# A nanobody against a Flavobacterium outer membrane barrel

A lone tyrosine stood out among the small residues of one loop on the target, an outer membrane beta-barrel protein from an unclassified Flavobacterium. The binding site comprised that loop, neighbouring loops with several acidic residues, and an arginine and a valine on the strands. The binder was a 113-residue nanobody. All structures and effects on binding described here were computed, and none was measured.

Target sequence, possibly one domain of the protein: MKKIFLTLIFALAINSLTAQNEAVETKPIGFNQWSFELAGGFNKPQRPMTAGYSTSVVSPYTVELGARYMFNNKFGLKADFGYNSFTGKNESIDFDSKYYRVDIQGVANLGRMMSFETWTNTFGLLGHAGFGLSFLERKDPTYVKDRMGNFMIGVTGQIKLTDRIALTGDFTTITNAKQSFAFDGASTNNIRGFNGSLFTGTVGLTV

Starting nanobody: QVQLQESGGGLVQAGGSLRLSCAASGNSISKYDMGWYRQAPGKEREFVAAIGRKGKTHYADSVKGRFTISRDNAKNTVYLQMNSLKPEDTAVYYCASLPPQYWGQGTQVTVSS

Numbering runs sequentially along each chain and follows no antibody scheme. In each round, a script mutated the working design, and the variant replaced it only if it was predicted to bind better. Mutations always refer to the nanobody.

## 1. Gly52Asn/Leu98Asp

Gly52 in CDR2 had no steady contact with the target, and Leu98 in CDR3 only grazed target Tyr53. Changing both brought a large predicted loss, and the pair was dropped.

The variant could not be placed reliably on the target. Asparagine may have crowded a spot that needed glycine, or aspartate may have been costly to bury, but the two effects could not be separated.

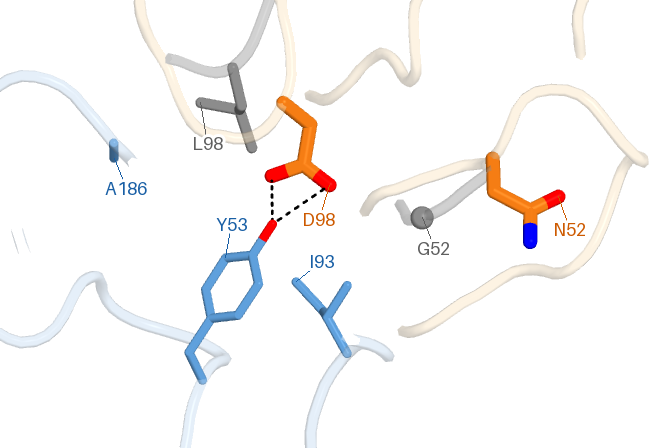
Gly52Asn/Leu98Asp near target Tyr53, Ile93 and Ala186, with old side chains in gray, new ones in orange and target residues in blue. Throughout, dashed lines are the polar contacts of just the one model drawn; the text follows the consensus of the predictions, so the two can differ.

## 2. Leu98Tyr

Leu98, with its marginal contact to target Tyr53, was next replaced by tyrosine. Predicted binding was essentially unchanged, so the starting sequence remained the working design.

Tyr98 lay against target Thr50, Ala51, Tyr53 and Ile93. It hydrogen-bonded to the backbone of Ala51, and its own backbone bonded to target Tyr53. The pose shifted, however: nanobody Pro99 reached target Thr50, while framework Phe47 left target Ala51. The rearrangement may have offset what the ring added.

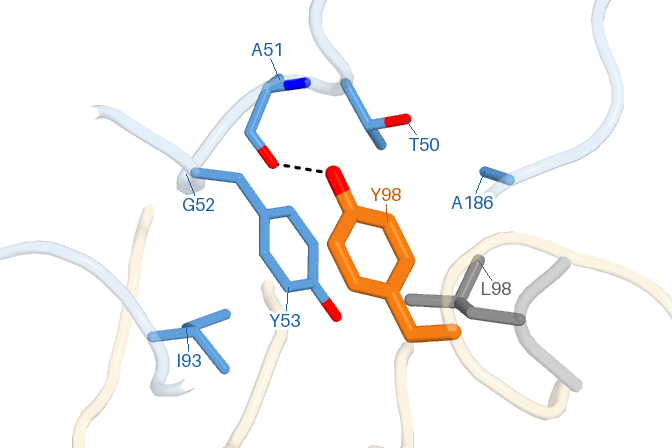
Leu98Tyr with target Thr50, Ala51, Gly52, Tyr53, Ile93 and Ala186.

## 3. Tyr32His

Tyr32 in CDR1 rested against target Thr142. Histidine in its place left the modelled interface about as good as before, and was not adopted.

The smaller ring made no lasting contact with the target, which suggested that packing against Thr142 contributed little in this design.

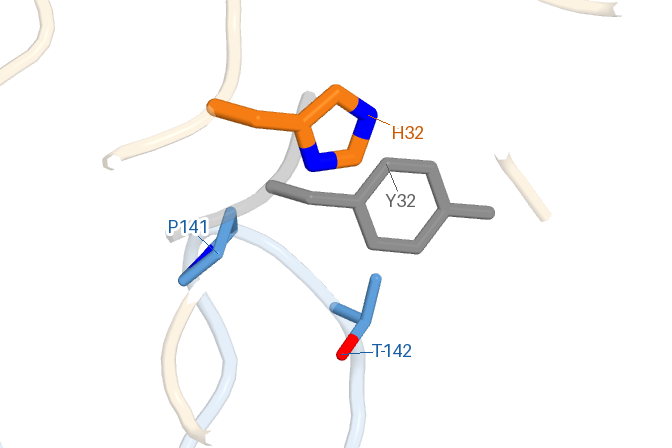
Tyr32His beside target Pro141 and Thr142.

## 4. His58Asn/Leu98Tyr

His58 in CDR2 sat against target Gly52, while Leu98 still only brushed target Tyr53. Together, the mutations were predicted to improve binding, and the double mutant became the working design.

Asn58 kept the Gly52 contact, reached target Ile93 and hydrogen-bonded to the backbone of target Glu91. Tyr98 met target Thr50, Tyr53 and Ala186. Elsewhere, nanobody Asp33 settled against target Tyr53 and formed a salt bridge with target Arg138, and nanobody Lys56 bonded to the backbone of target Asn90.

Since Leu98Tyr alone had been neutral, Asn58 appeared to make the difference, at least alongside Tyr98. Its compact amide may have let CDR2 sit more snugly against the target's loop.

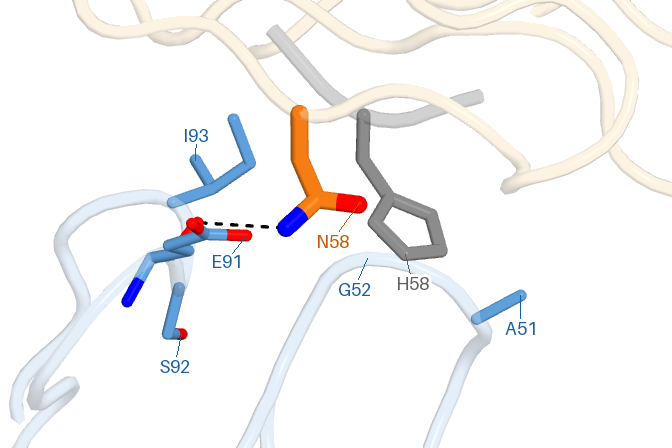
His58Asn with target Ala51, Gly52, Glu91, Ser92 and Ile93.

## 5. Tyr98Ile

Tyr98, touching target Thr50, Tyr53 and Ala186, was exchanged for isoleucine. The modelled interface deteriorated, and tyrosine stayed.

Of those partners, Ile98 retained only Tyr53. Nanobody Asp33 also lost its packing against that tyrosine and its salt bridge to target Arg138, and nanobody Lys56 lost its bond to target Asn90. A hydrophobic side chain branching so near the backbone may have altered how the whole nanobody sat.

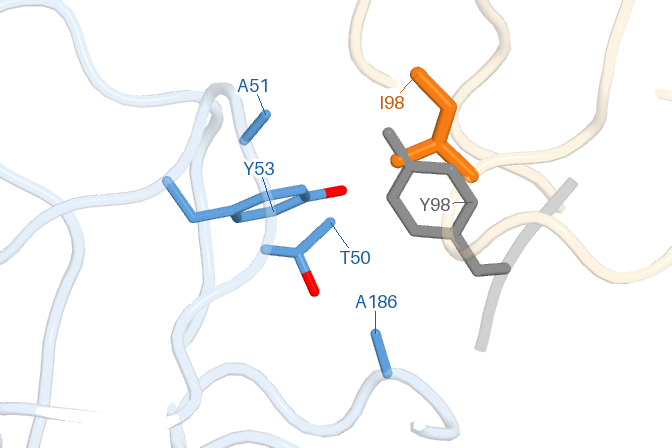
Tyr98Ile with target Thr50, Ala51, Tyr53 and Ala186.

## 6. Asp33Ser

Asp33 in CDR1 lay against target Tyr53, hydrogen-bonded to it and paired with target Arg138. Serine here was predicted to impair binding severely and was discarded.

No dependable pose emerged. Serine can form hydrogen bonds, but it is shorter and uncharged, so it probably could not hold the tyrosine and arginine together as the carboxylate had.

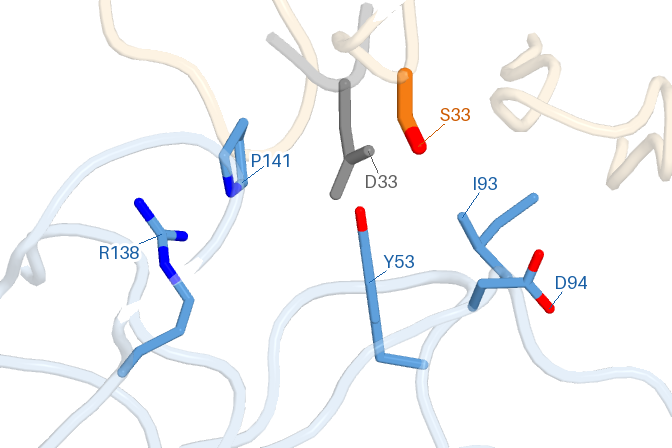
Asp33Ser with target Tyr53, Ile93, Asp94, Arg138 and Pro141.

## 7. Tyr32Phe

This mutation removed the hydroxyl from Tyr32, the neighbour of target Thr142. The result was a predicted loss, and Tyr32 was retained.

The variant's placement was uncertain, and the contacts did not explain why. Histidine had been tolerated, so the position may prefer a ring with a polar group, although that comparison came from an earlier working design.

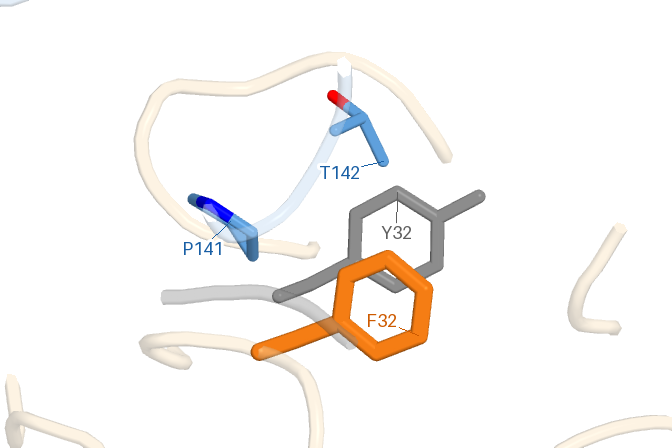
Tyr32Phe beside target Pro141 and Thr142.

## 8. Ala50Pro

The methyl group of Ala50 in CDR2 nestled against target Ile93. With proline there, the modelled interface deteriorated sharply, so alanine was kept.

No convincing binding arrangement was found. Proline restricts the backbone and lacks an amide hydrogen, and it may have distorted the start of CDR2 or crowded the close fit against Ile93.

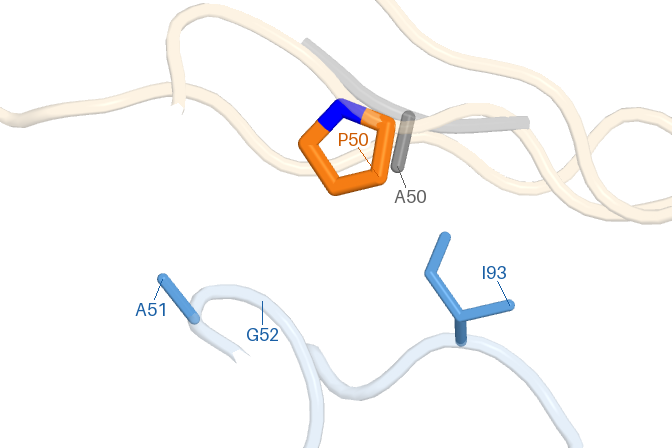
Ala50Pro with target Ala51, Gly52 and Ile93.

## 9. Thr57Ile

Thr57 in CDR2 made only glancing contact with target Glu91 and Ile93. Isoleucine was predicted to impair binding and was not carried forward.

The complex became poorly defined. Such light contacts offered little explanation, though the threonine hydroxyl may have helped support CDR2 between nanobody Lys56 and Asn58.

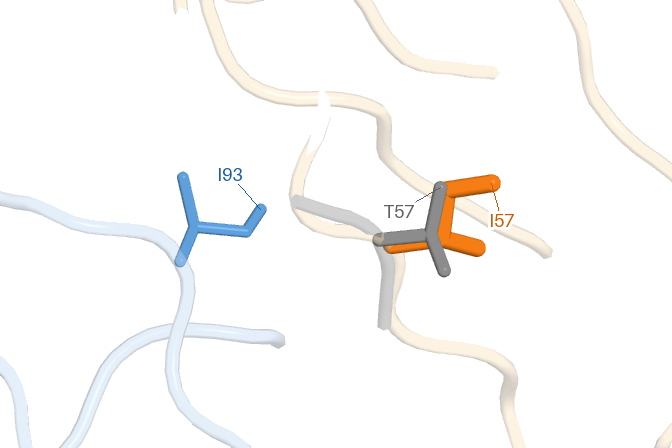
Thr57Ile near target Ile93.

## 10. Gly52Leu

Nanobody Gly52, by now just skimming target Ile93, was replaced with leucine. A large predicted loss followed, and glycine remained.

As with the variant carrying Asn52 in round 1, there was no trustworthy pose. This time the mutation stood alone, suggesting that the position lacked room for a bulky side chain or needed the backbone freedom of glycine.

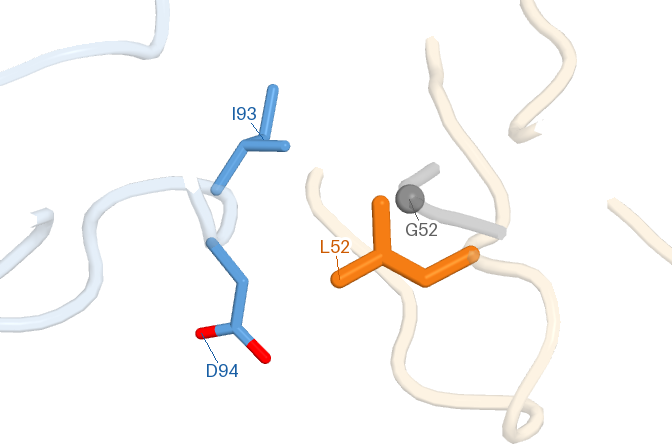
Gly52Leu near target Ile93 and Asp94.

## 11. Tyr98Asn

Asparagine was substituted for Tyr98, whose ring spanned target Thr50, Tyr53 and Ala186. This gave a predicted gain, and the variant became the working design.

Asn98 touched only Ala186. Nanobody Asn58 drew away from target Ile93, nanobody Pro99 left target Arg138 and Gly185, and nanobody Arg53 came close to the like charge of Arg138. These changes did not account for the gain, but the result suggested that a large ring was not essential at position 98.

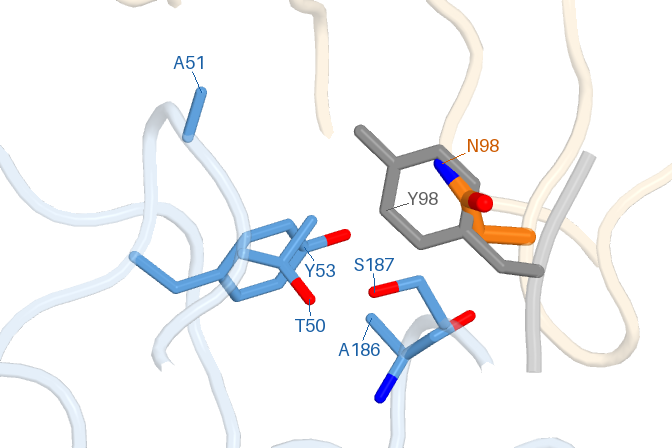
Tyr98Asn with target Thr50, Ala51, Tyr53, Ala186 and Ser187.

## 12. Ile51Glu

Ile51 in CDR2 was in faint contact with target Ile93. On mutation to glutamate, the modelled interface deteriorated, and the working design kept isoleucine.

Glu51 made the same faint contact. Nanobody Asn58 regained target Ile93 and bonded to the backbone of target Gly52, and nanobody Arg53 moved away from target Arg138, none of which explained a loss. This isoleucine usually faces a nanobody's core, where a charge could have unsettled CDR2.

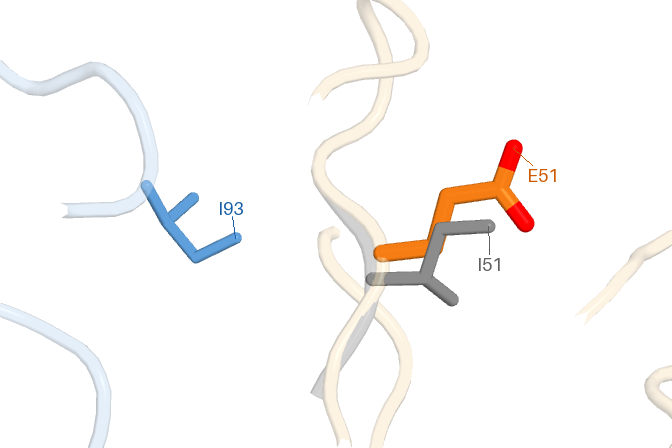
Ile51Glu near target Ile93.

## 13. Ala50His

Ala50, still tucked against target Ile93, was changed to histidine. The mutation was predicted to impair binding greatly and was set aside.

The variant had no well-defined position on the target. With both proline and histidine disfavored, the simplest inference was that this spot had space for little more than a methyl group.

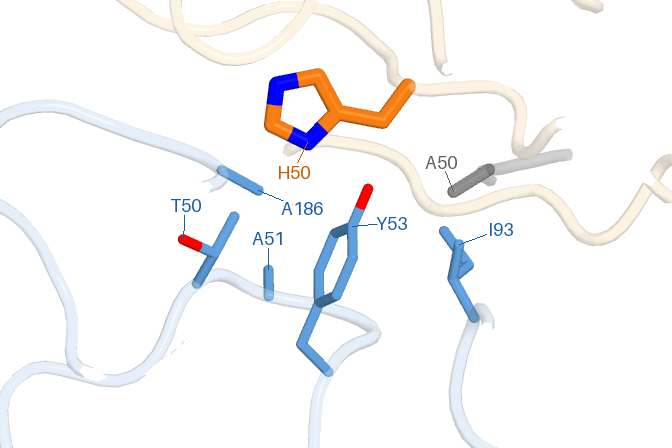
Ala50His with target Thr50, Ala51, Tyr53, Ile93 and Ala186.

## 14. Asp33Leu/Asn58Ser

Asp33 touched target Tyr53 and Ile93, with a hydrogen bond to the tyrosine and a salt bridge to target Arg138. Asn58 lay against target Gly52 and bonded to the backbone of target Glu91. Replacing both produced a large predicted loss, and neither mutation was kept.

The pose was again unreliable. Leucine could not supply the polar interactions of aspartate, and serine may have been too short to reach Glu91. The result agreed with round 6 on the value of Asp33, but did not isolate either mutation.

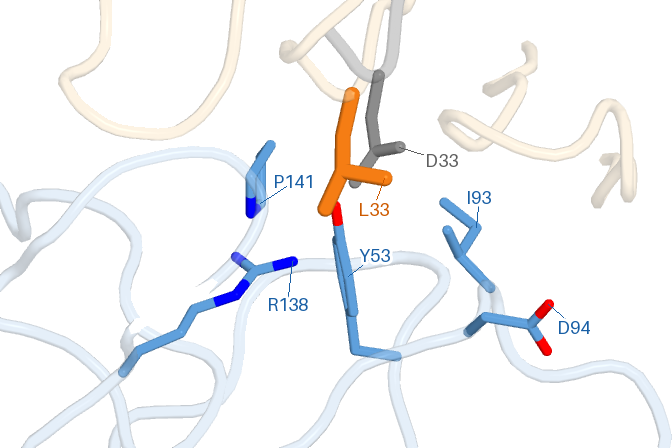
Asp33Leu with target Tyr53, Ile93, Asp94, Arg138 and Pro141.

## 15. Arg53Tyr

Arg53 in CDR2 leaned on target Pro141 and formed a salt bridge with target Asp140, while also lying near target Arg138. With tyrosine in its place, the modelled interface improved, and this became the working design.

The new ring lay against Asp140 and Pro141, and nanobody Asn58 recovered its contact with target Ile93. Aromatic rings stack well on proline, and a neutral side chain avoided repulsion from Arg138. Together, those advantages probably outweighed the lost salt bridge.

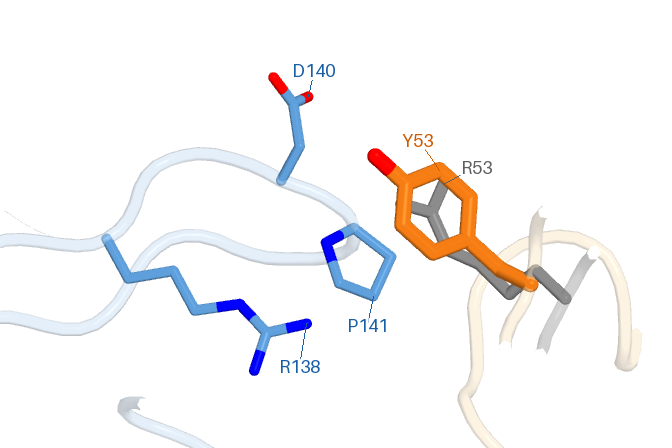
Arg53Tyr with target Arg138, Asp140 and Pro141.

## 16. Asn98Tyr

Asn98, in contact with target Ala186 alone, was changed back to tyrosine. The reversal was predicted to improve binding and was carried forward.

Tyr98 kept Ala186 and added target Thr50. Round 11 had favored the opposite exchange, when the nanobody still had arginine at position 53. The preference at 98 therefore seemed to depend on the rest of the interface, with the extra packing perhaps paying off once CDR2 had changed.

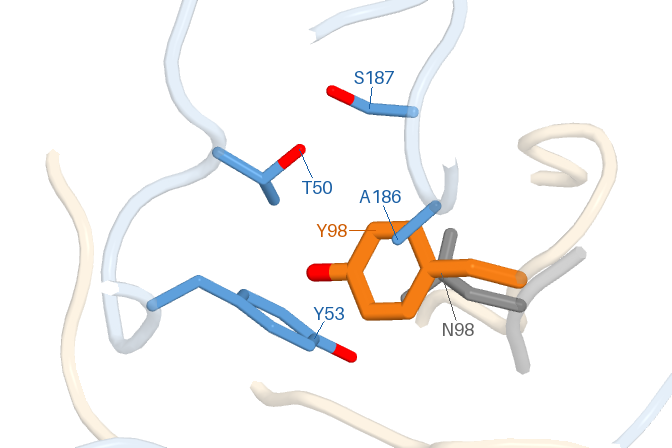
Asn98Tyr with target Thr50, Tyr53, Ala186 and Ser187.

## The final design

The best design overall came from round 16 and differed from the start by Arg53Tyr/His58Asn/Leu98Tyr. It showed a large predicted gain over the starting nanobody, and its interface was modelled with confidence.

Final nanobody: QVQLQESGGGLVQAGGSLRLSCAASGNSISKYDMGWYRQAPGKEREFVAAIGYKGKTNYADSVKGRFTISRDNAKNTVYLQMNSLKPEDTAVYYCASYPPQYWGQGTQVTVSS

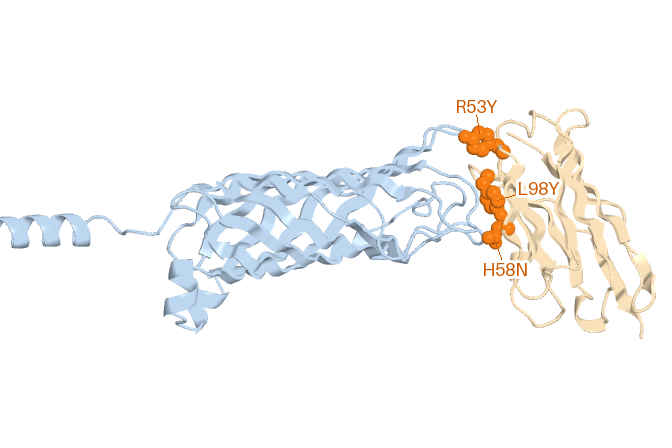
The whole final complex, with the target in pale blue, the nanobody in pale orange and side chains that differ from the start as orange spheres.

## What this target wants from a binder

The predictions favored aspartate at nanobody position 33, engaging target Tyr53 and Arg138. In CDR2, they favored a neutral aromatic ring at 53 against target Asp140 and Pro141, and asparagine at 58 to reach the backbone of target Glu91. Beside target Ile93, small residues were preferred: alanine at 50 and glycine at 52. Position 98 depended on context, with tyrosine against target Thr50 and Ala186 preferred once the nanobody carried Tyr53.

Unmutated residues completed the modelled interface. Nanobody Lys54, Lys56 and Lys64 met the target's acidic loop from Asn90 to Asp94, and Phe47 covered target Ala51 and Gly52. Nanobody Pro99 touched target Thr142, Val144 and Ala186, Gln101 reached target Ser187, and the backbone of Lys31 bonded to target Thr142.

The predictions argued against removing the carboxylate at nanobody position 33, enlarging 50 or 52, or keeping a positive charge at 53 near target Arg138. They also disfavored glutamate at 51, phenylalanine at 32, and isoleucine at 57 or 98.